User: An arginine, flanked by a second at the end of a helix, marks this site on the acetolactate synthase small subunit. What makes an antibody Fv suit it?

The target sequence is: MGRMSHTFSLVIHNEPSVLLRISGIFARRGYYISSLHLNEKDTSGVSEMKLTAVCTENEATLLVSQLKKLIDVLQVNKL

The starting Fv is: VH: EVTLKESGPALVKPTQTLTLTCTFSGFPFNHVIDILGWIRQPPGKALEWLANIYAFGVKDYNPSLKNRLTISKDTSKNQVVLTMTNMDPVDTATYYCARLRKGAFDVWGQGTMVTVSS VL: DIQMTQSPSSLSASVGDRVTITCLASEDIEGMLAWYQQKPGKAPKLLIYAASTLHSGVPSRFSGSGSGTDYTLTISSLQPEDFATYYCQQDDDLPITFGGGTKVEIK

Backbone model:
Amino acid sequence: MGRMSHTFSLVIHNEPSVLLRISGIFARRGYYISSLHLNEKDTSGVSEMKLTAVCTENEATLLVSQLKKLIDVLQVNKL
Amino acid sequence: EVTLKESGPALVKPTQTLTLTCTFSGFPFNHVIDILGWIRQPPGKALEWLANIYAFGVKDYNPSLKNRLTISKDTSKNQVVLTMTNMDPVDTATYYCARLRKGAFDVWGQGTMVTVSS
Amino acid sequence: DIQMTQSPSSLSASVGDRVTITCLASEDIEGMLAWYQQKPGKAPKLLIYAASTLHSGVPSRFSGSGSGTDYTLTISSLQPEDFATYYCQQDDDLPITFGGGTKVEIK
């Protein structure tokens, strides 16, 4: 069994479209976001986000690479 | 069975705006992974991606054509619409609607030939 | 933009030959590559996605391989119905881009 829940920790700019762009990465690859938590940092224009999706370990690694390409995604870590 | 069918004018004049409609069936285009796109192919030449639209409203455009393209959807009519402004003879091509899945276009319409000439 | 360079641009081969078509990406595309077959006057047909996964209904004589920047489509035993132009396509980064095509002619 290669598919399991993977949680990603992101640091993002607070831009109106950033959530849609992040969701688009998952949609384009055919993966579902099973949970999303967004916590605003009390810093100018930055938030922390945790995403959980069901995918294989290889798919999770590729998702990290894809998410890093978004301009408004400042950090991505697979937990 | 998923099907896609393009419709629109076969002939447009330079500077006119092209409007193409993709009518889809066999899936409701309301799922998070549902994405439709437009690709064109000039006669005898390679394929060029134009735009994608996601079921929930996200849109991607080819940056070389971004100022000329608008993609939209009308799910009540099972349609996705591409508008391309300021047409030029170099835009003469067959225009395809296609469904994107896992990074590949797995279902294509038959295509519609658009000729741009005076 | 990620450029996709296909080689050869055309080839001729006999029925039963093993045919290999290459696609070179200008950057690492991490296996985000598809192969299409297009016959004259028809829309492209998906053969392979994710570099090596055979699309449903595609004959097993078609296979894909490669990683990083270098990818290959192989037809293990060319059949008369395989006369077509073949395109690679990446979706690692926008814009989505296609190779220039490889025309396969059967002797």

Advisor: Every structure and binding effect here comes from computation, not experiment. Residues are numbered sequentially along each chain, without an antibody numbering scheme. The starting Fv is the current lead, and the model cannot place it reliably on the target.

User: What does light-chain Met32Asp do in CDR-L1?

Advisor: Met32 has no dependable contacts to begin with. Predicted affinity decreases, so methionine stays. The candidate's placement is also uncertain, and contacts cannot explain the result.

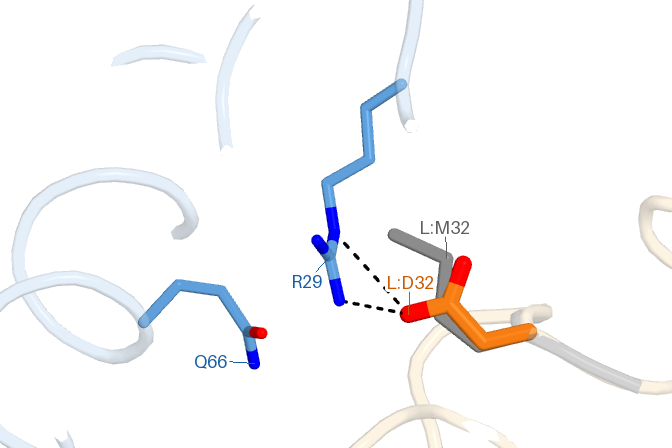
Light-chain Met32Asp is shown near target Arg29 and Gln66, with the old binder laid onto the new pose, the old side chain gray, the new one orange and target residues blue. Each close-up shows one of several predicted models, with close polar atoms joined by dashes; the text counts only contacts that most of the models share.

User: And heavy-chain Ile33Leu, in CDR-H1?

Advisor: Ile33 likewise has no assignable partners. Predicted affinity is higher, and this becomes the current lead. The Fv now has a credible pose, with Leu33 against target Ala27 and Gly30. Moving the side chain's branch away from the backbone probably improves the fit over these small residues.

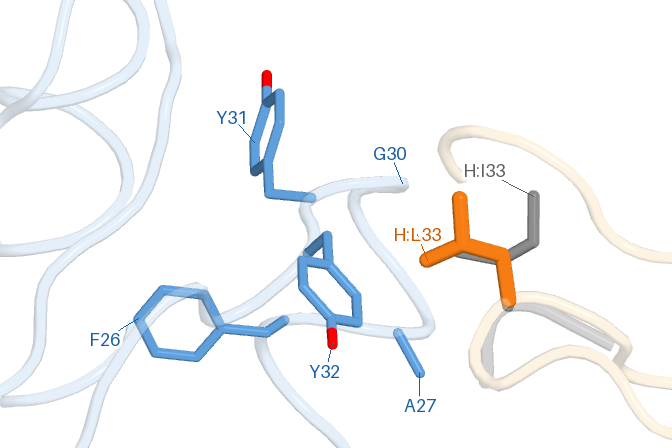
Heavy-chain Ile33Leu appears with target Phe26, Ala27, Gly30 and Tyr32.

User: How about heavy-chain Phe56Tyr, in CDR-H2, with light-chain Met32Trp?

Advisor: Phe56 lies on target Ser23, Gly24 and Ala27, while Met32 meets target Arg29, Leu62 and Gln66. The candidate is less likely to bind, by the model, and is set aside. Its pose is unresolved. Either the added hydroxyl or the bulky indole could crowd the interface.

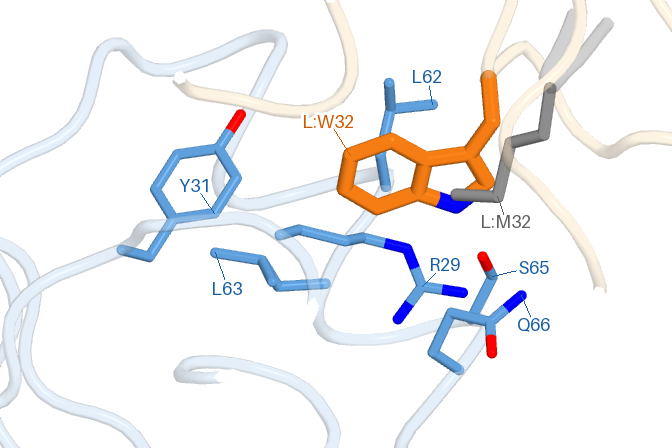
Light-chain Met32Trp is drawn among target Arg29, Leu62 and Gln66.

User: What happens with heavy-chain Leu33Val?

Advisor: Leu33 covers target Ala27 and Gly30. Predicted affinity is lower, so leucine remains. No reliable pose emerges. Valine branches next to the backbone, as isoleucine does, which suggests that shape matters here beyond being hydrophobic.

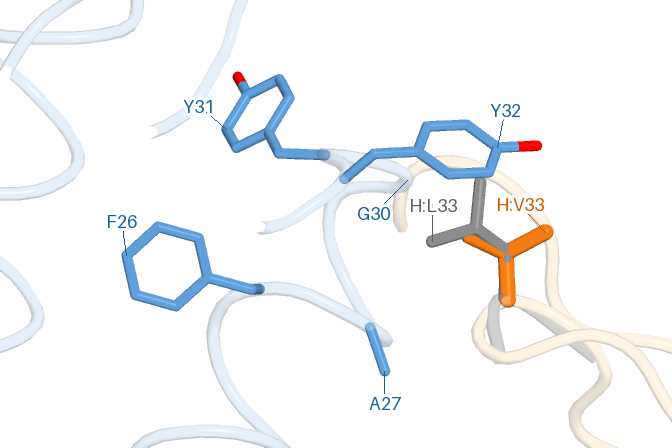
Heavy-chain Leu33Val is shown beside target Ala27, Gly30 and Tyr32.

User: And light-chain Asp92Tyr, in CDR-L3?

Advisor: Asp92 hydrogen-bonds with target Gln66 and Lys69 and forms a salt bridge to that lysine. The substitution is predicted to be tolerated, with no clear gain, and is not kept. Tyr92 rests against target Leu62 and Lys69 and retains a backbone hydrogen bond to Gln66. Light-chain Asp93 takes over the salt bridge, which may offset the loss.

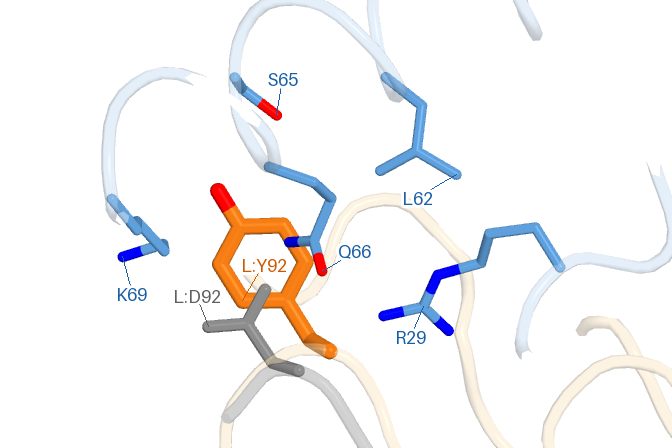
Light-chain Asp92Tyr appears with target Leu62, Gln66 and Lys69.

User: What about heavy-chain Val32Phe, in CDR-H1?

Advisor: Val32 touches only target Tyr32. Predicted affinity increases greatly, and phenylalanine joins the current lead. Its ring spans target Ser23, Phe26, Ala27 and Tyr32. Covering this partly aromatic patch apparently outweighs the loss of backbone hydrogen bonds from heavy-chain Lys102 to target Arg28 and from light-chain Asp92 to target Lys69.

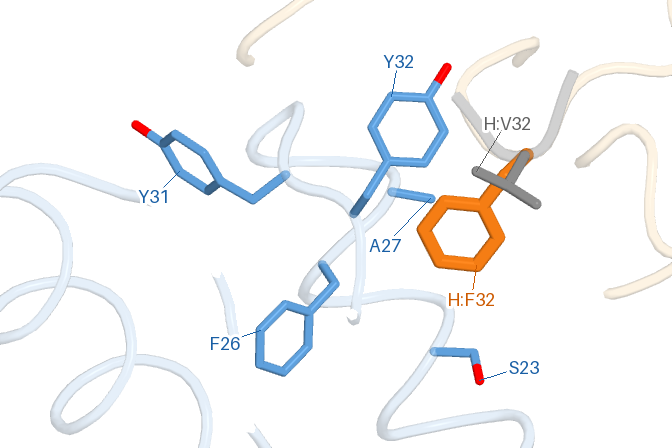
Heavy-chain Val32Phe is drawn with target Ser23, Phe26, Ala27 and Tyr32.

User: How does heavy-chain Ile35His fare with light-chain Asp92Gln?

Advisor: Ile35, in CDR-H1, sits against target Ala27 and Arg28, and Asp92 bonds with target Gln66 and Lys69. The pair is predicted to be severely damaging and is dropped. The model finds no convincing placement. Burying a polar histidine or removing the salt bridge could be responsible, but their effects cannot be separated.

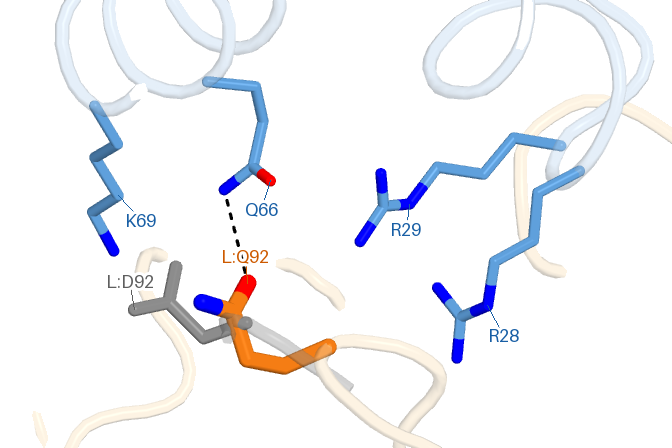
Light-chain Asp92Gln is shown near target Arg29, Gln66 and Lys69.

User: And heavy-chain Val58Leu, in CDR-H2?

Advisor: Val58 contacts target Leu20. The substitution is predicted to be advantageous and is carried forward. Leu58 reaches target Arg21 as well, while heavy-chain Phe56 picks up target Leu20 and light-chain Asp93 meets target Lys69. The longer side chain probably covers this end of the helix more fully.

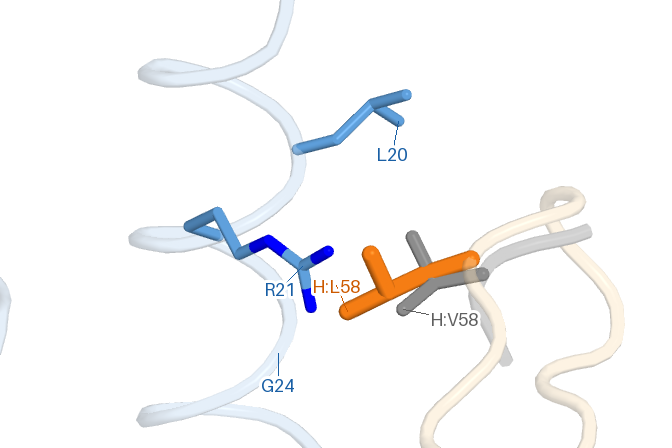
Heavy-chain Val58Leu appears beside target Leu20, Arg21 and Gly24.

User: What of heavy-chain Phe32Thr with light-chain Leu94Gln?

Advisor: Phe32 covers target Ser23, Phe26, Ala27 and Tyr32, and Leu94, in CDR-L3, leans on target Arg28. Predicted affinity decreases, so neither is kept. Thr32 only grazes target Ala27 and Tyr32, and Gln94 hardly reaches Arg28. Lost nonpolar packing at either position is a plausible cause, and light-chain Glu30 and Asp93 also lose their contacts with target Leu62 and Lys69, respectively.

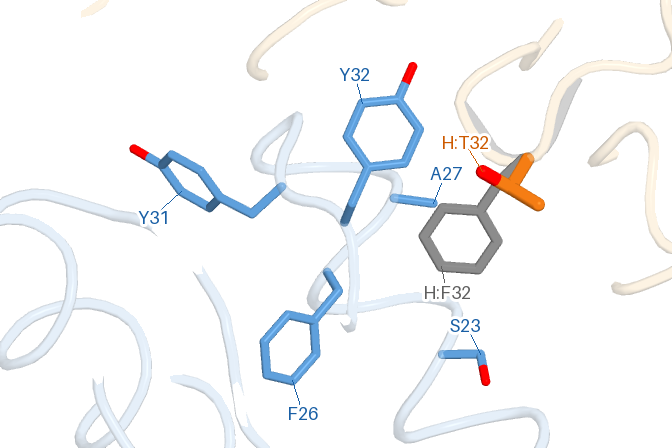
Heavy-chain Phe32Thr is drawn with target Ser23, Phe26, Ala27 and Tyr32.

User: What does light-chain Asp93Ile do?

Advisor: Asp93, in CDR-L3, lies against target Lys69. Predicted affinity is essentially unchanged, and the current lead stands. Ile93 keeps that contact. Light-chain Glu30 gains a salt bridge to the same lysine while heavy-chain His31 lets go of target Tyr32, changes that may cancel.

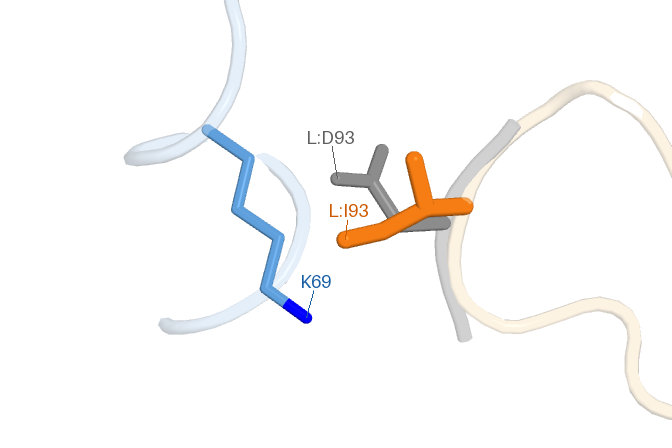
Light-chain Asp93Ile is shown with target Lys69.

User: And heavy-chain Tyr54Asp with heavy-chain Lys102His?

Advisor: Tyr54, in CDR-H2, rests on target Gly24, Ala27 and Arg28, while Lys102, in CDR-H3, just brushes target Arg28, Arg29 and Gly30. By the model, this candidate is far less likely to bind, and it is discarded. It has no trustworthy pose. Aspartate may be a poor replacement for a ring lying on the helix, even near an arginine, though the histidine could also contribute.

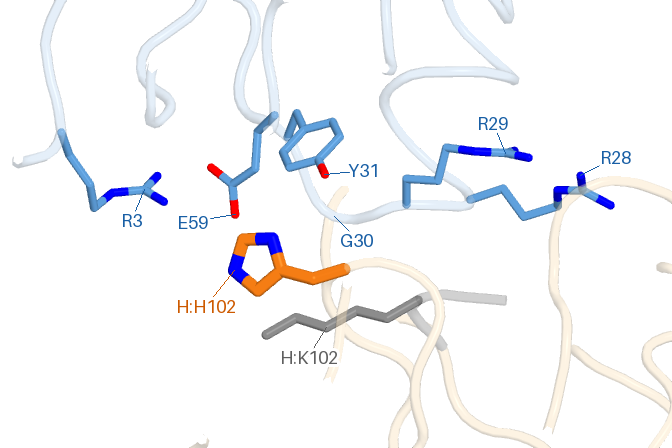
Heavy-chain Lys102His appears near target Arg28, Arg29 and Gly30.

User: How about Leu33Val and Tyr54Trp, both in the heavy chain?

Advisor: Leu33 now touches target Ala27, Gly30 and Tyr32, and Tyr54 meets target Gly24, Ala27 and Arg28. Predicted affinity is much lower, and neither is adopted. The placement becomes uncertain. Valine alone is already unfavorable in an earlier lead, so tryptophan's share is unclear.

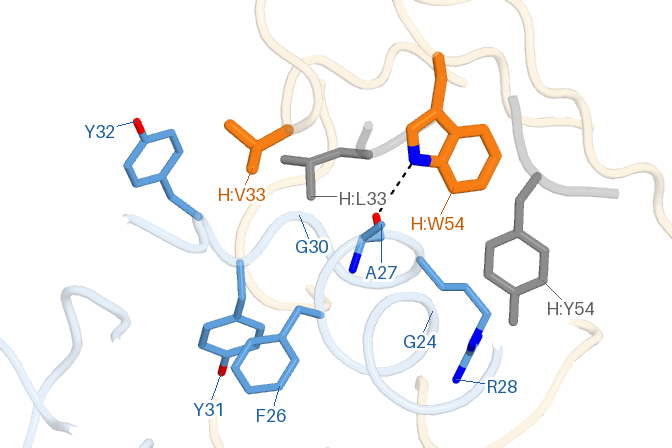
Heavy-chain Leu33Val and Tyr54Trp are drawn with target Gly24, Ala27, Arg28, Gly30 and Tyr32.

User: What about heavy-chain Asp60Tyr with light-chain Met32Leu?

Advisor: Asp60, in CDR-H2, forms a salt bridge with target Arg21, and Met32 now contacts target Arg29 and Leu62. Predicted affinity increases, and both enter the current lead. Leu32 keeps those partners and adds target Gln66, whereas Tyr60 scarcely meets Arg21. Heavy-chain Tyr54 and light-chain Leu94 stop packing against target Arg28. A snugger leucine might explain the gain, but neither substitution is tested alone.

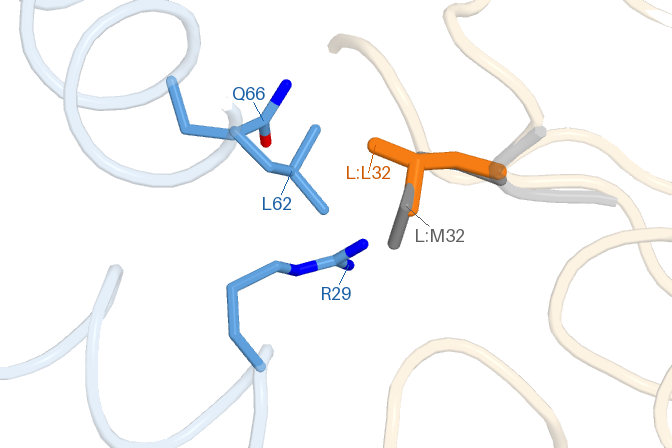
Light-chain Met32Leu is shown among target Arg29, Leu62 and Gln66.

User: And heavy-chain His31Met with light-chain Asp91Arg?

Advisor: His31, in CDR-H1, touches and hydrogen-bonds to target Tyr32. Asp91, in CDR-L3, forms salt bridges with target Arg28 and Arg29. Predicted affinity decreases sharply, leaving the current lead in place. No dependable pose remains. Repulsion between the new arginine and the target's pair is a likely reason, although losing the histidine's bond may matter too.

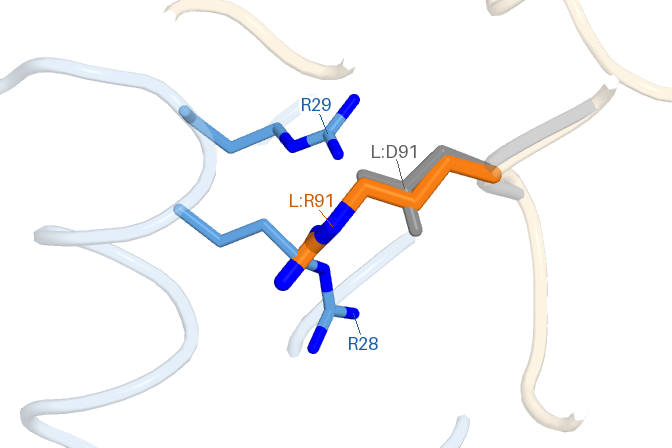
Light-chain Asp91Arg appears by target Arg28 and Arg29, with the candidate laid onto the earlier design's pose.

User: What happens with heavy-chain Tyr60Trp?

Advisor: Tyr60 makes only glancing contact with target Arg21. Tryptophan is predicted to be tolerated without clear benefit, so tyrosine stays. The larger ring settles against Arg21, but heavy-chain Ile35 loses contact with target Ala27, perhaps an even trade.

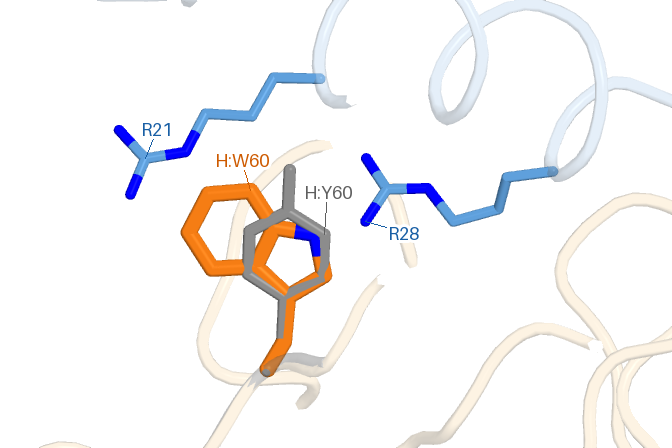
Heavy-chain Tyr60Trp is drawn beside target Arg21 and Arg28.

User: How does heavy-chain Phe56Asp fare?

Advisor: Phe56 lies across target Leu20, Ser23 and Ala27. The substitution is predicted to be highly damaging and is not retained. The Fv can no longer be placed with confidence. This largely nonpolar stretch probably offers a small charged group no compensation for shedding its water.

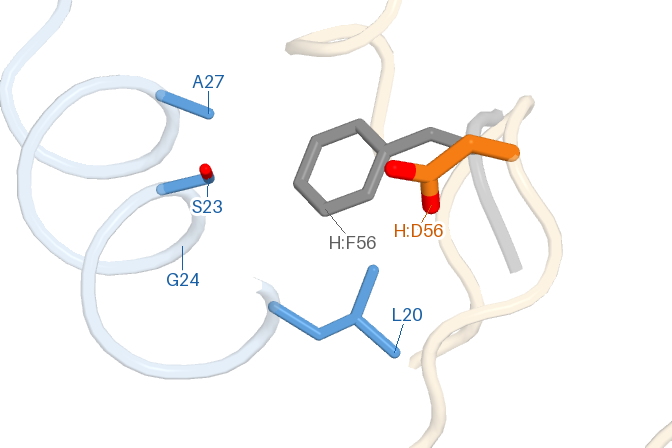
Heavy-chain Phe56Asp is shown with target Leu20, Ser23, Gly24 and Ala27, with the candidate laid onto the earlier design's pose.

User: And heavy-chain Leu33Gly with light-chain Asp91Gly?

Advisor: Leu33 covers target Ala27, Gly30 and Tyr32, and Asp91 pairs with target Arg28 and Arg29. Predicted affinity is far lower, so both residues stay. The pose is unresolved. Lost packing, lost charge pairing and more flexible loops could each play a part.

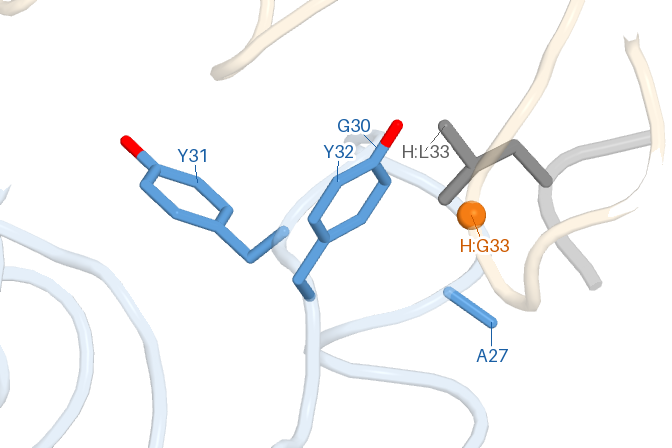
Heavy-chain Leu33Gly appears with target Ala27, Gly30, Tyr31 and Tyr32.

User: Which design comes out best overall?

Advisor: It carries heavy-chain Val32Phe, Ile33Leu, Val58Leu and Asp60Tyr with light-chain Met32Leu. Its predicted affinity is far higher than the starting Fv's, and its interface is modelled with confidence.

Its sequence is: VH: EVTLKESGPALVKPTQTLTLTCTFSGFPFNHFLDILGWIRQPPGKALEWLANIYAFGLKYYNPSLKNRLTISKDTSKNQVVLTMTNMDPVDTATYYCARLRKGAFDVWGQGTMVTVSS VL: DIQMTQSPSSLSASVGDRVTITCLASEDIEGLLAWYQQKPGKAPKLLIYAASTLHSGVPSRFSGSGSGTDYTLTISSLQPEDFATYYCQQDDDLPITFGGGTKVEIK

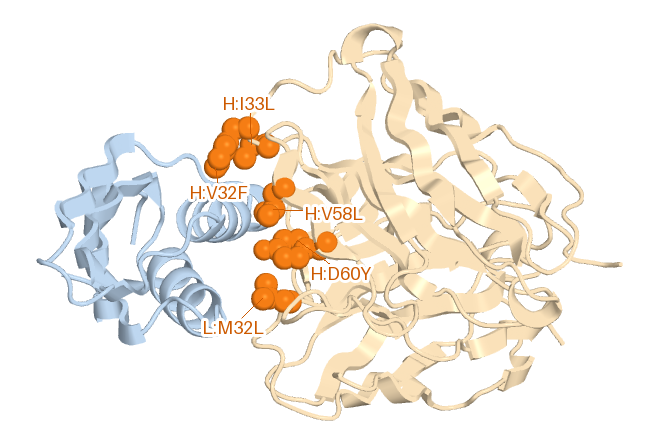
The whole complex is shown with the target pale blue, the binder pale orange and side chains that differ from the start as orange spheres.

User: What does this target want from a binder?

Advisor: The predictions favor hydrophobic cover over the target's helix and loop from Leu20 to Tyr32. In the heavy chain, that means phenylalanine at 32 and 56 and leucine at 33 and 58, each supported by a single substitution. Heavy-chain His31, Ile35 and Tyr54 complete this surface, though their evidence comes from paired changes.

Beside that patch, the predictions favor acidic and hydrogen-bonding partners for the target's basic residues. Light-chain Asp91 pairs with target Arg28 and Arg29, and Arg28 also bonds with heavy-chain Tyr54 and the backbone of heavy-chain Lys102 and Gly103. Light-chain Asp92 engages target Gln66 and Lys69, while a medium-sized nonpolar residue appears to suit light-chain 32, beside target Leu62.

There is some latitude at light-chain 92 and 93 and heavy-chain 60. The predictions disfavor valine or isoleucine at heavy-chain 33, small side chains at heavy-chain 32, and aspartate at heavy-chain 56 or light-chain 32. Less directly, they argue against removing or reversing the negative charge that faces the target's paired arginines.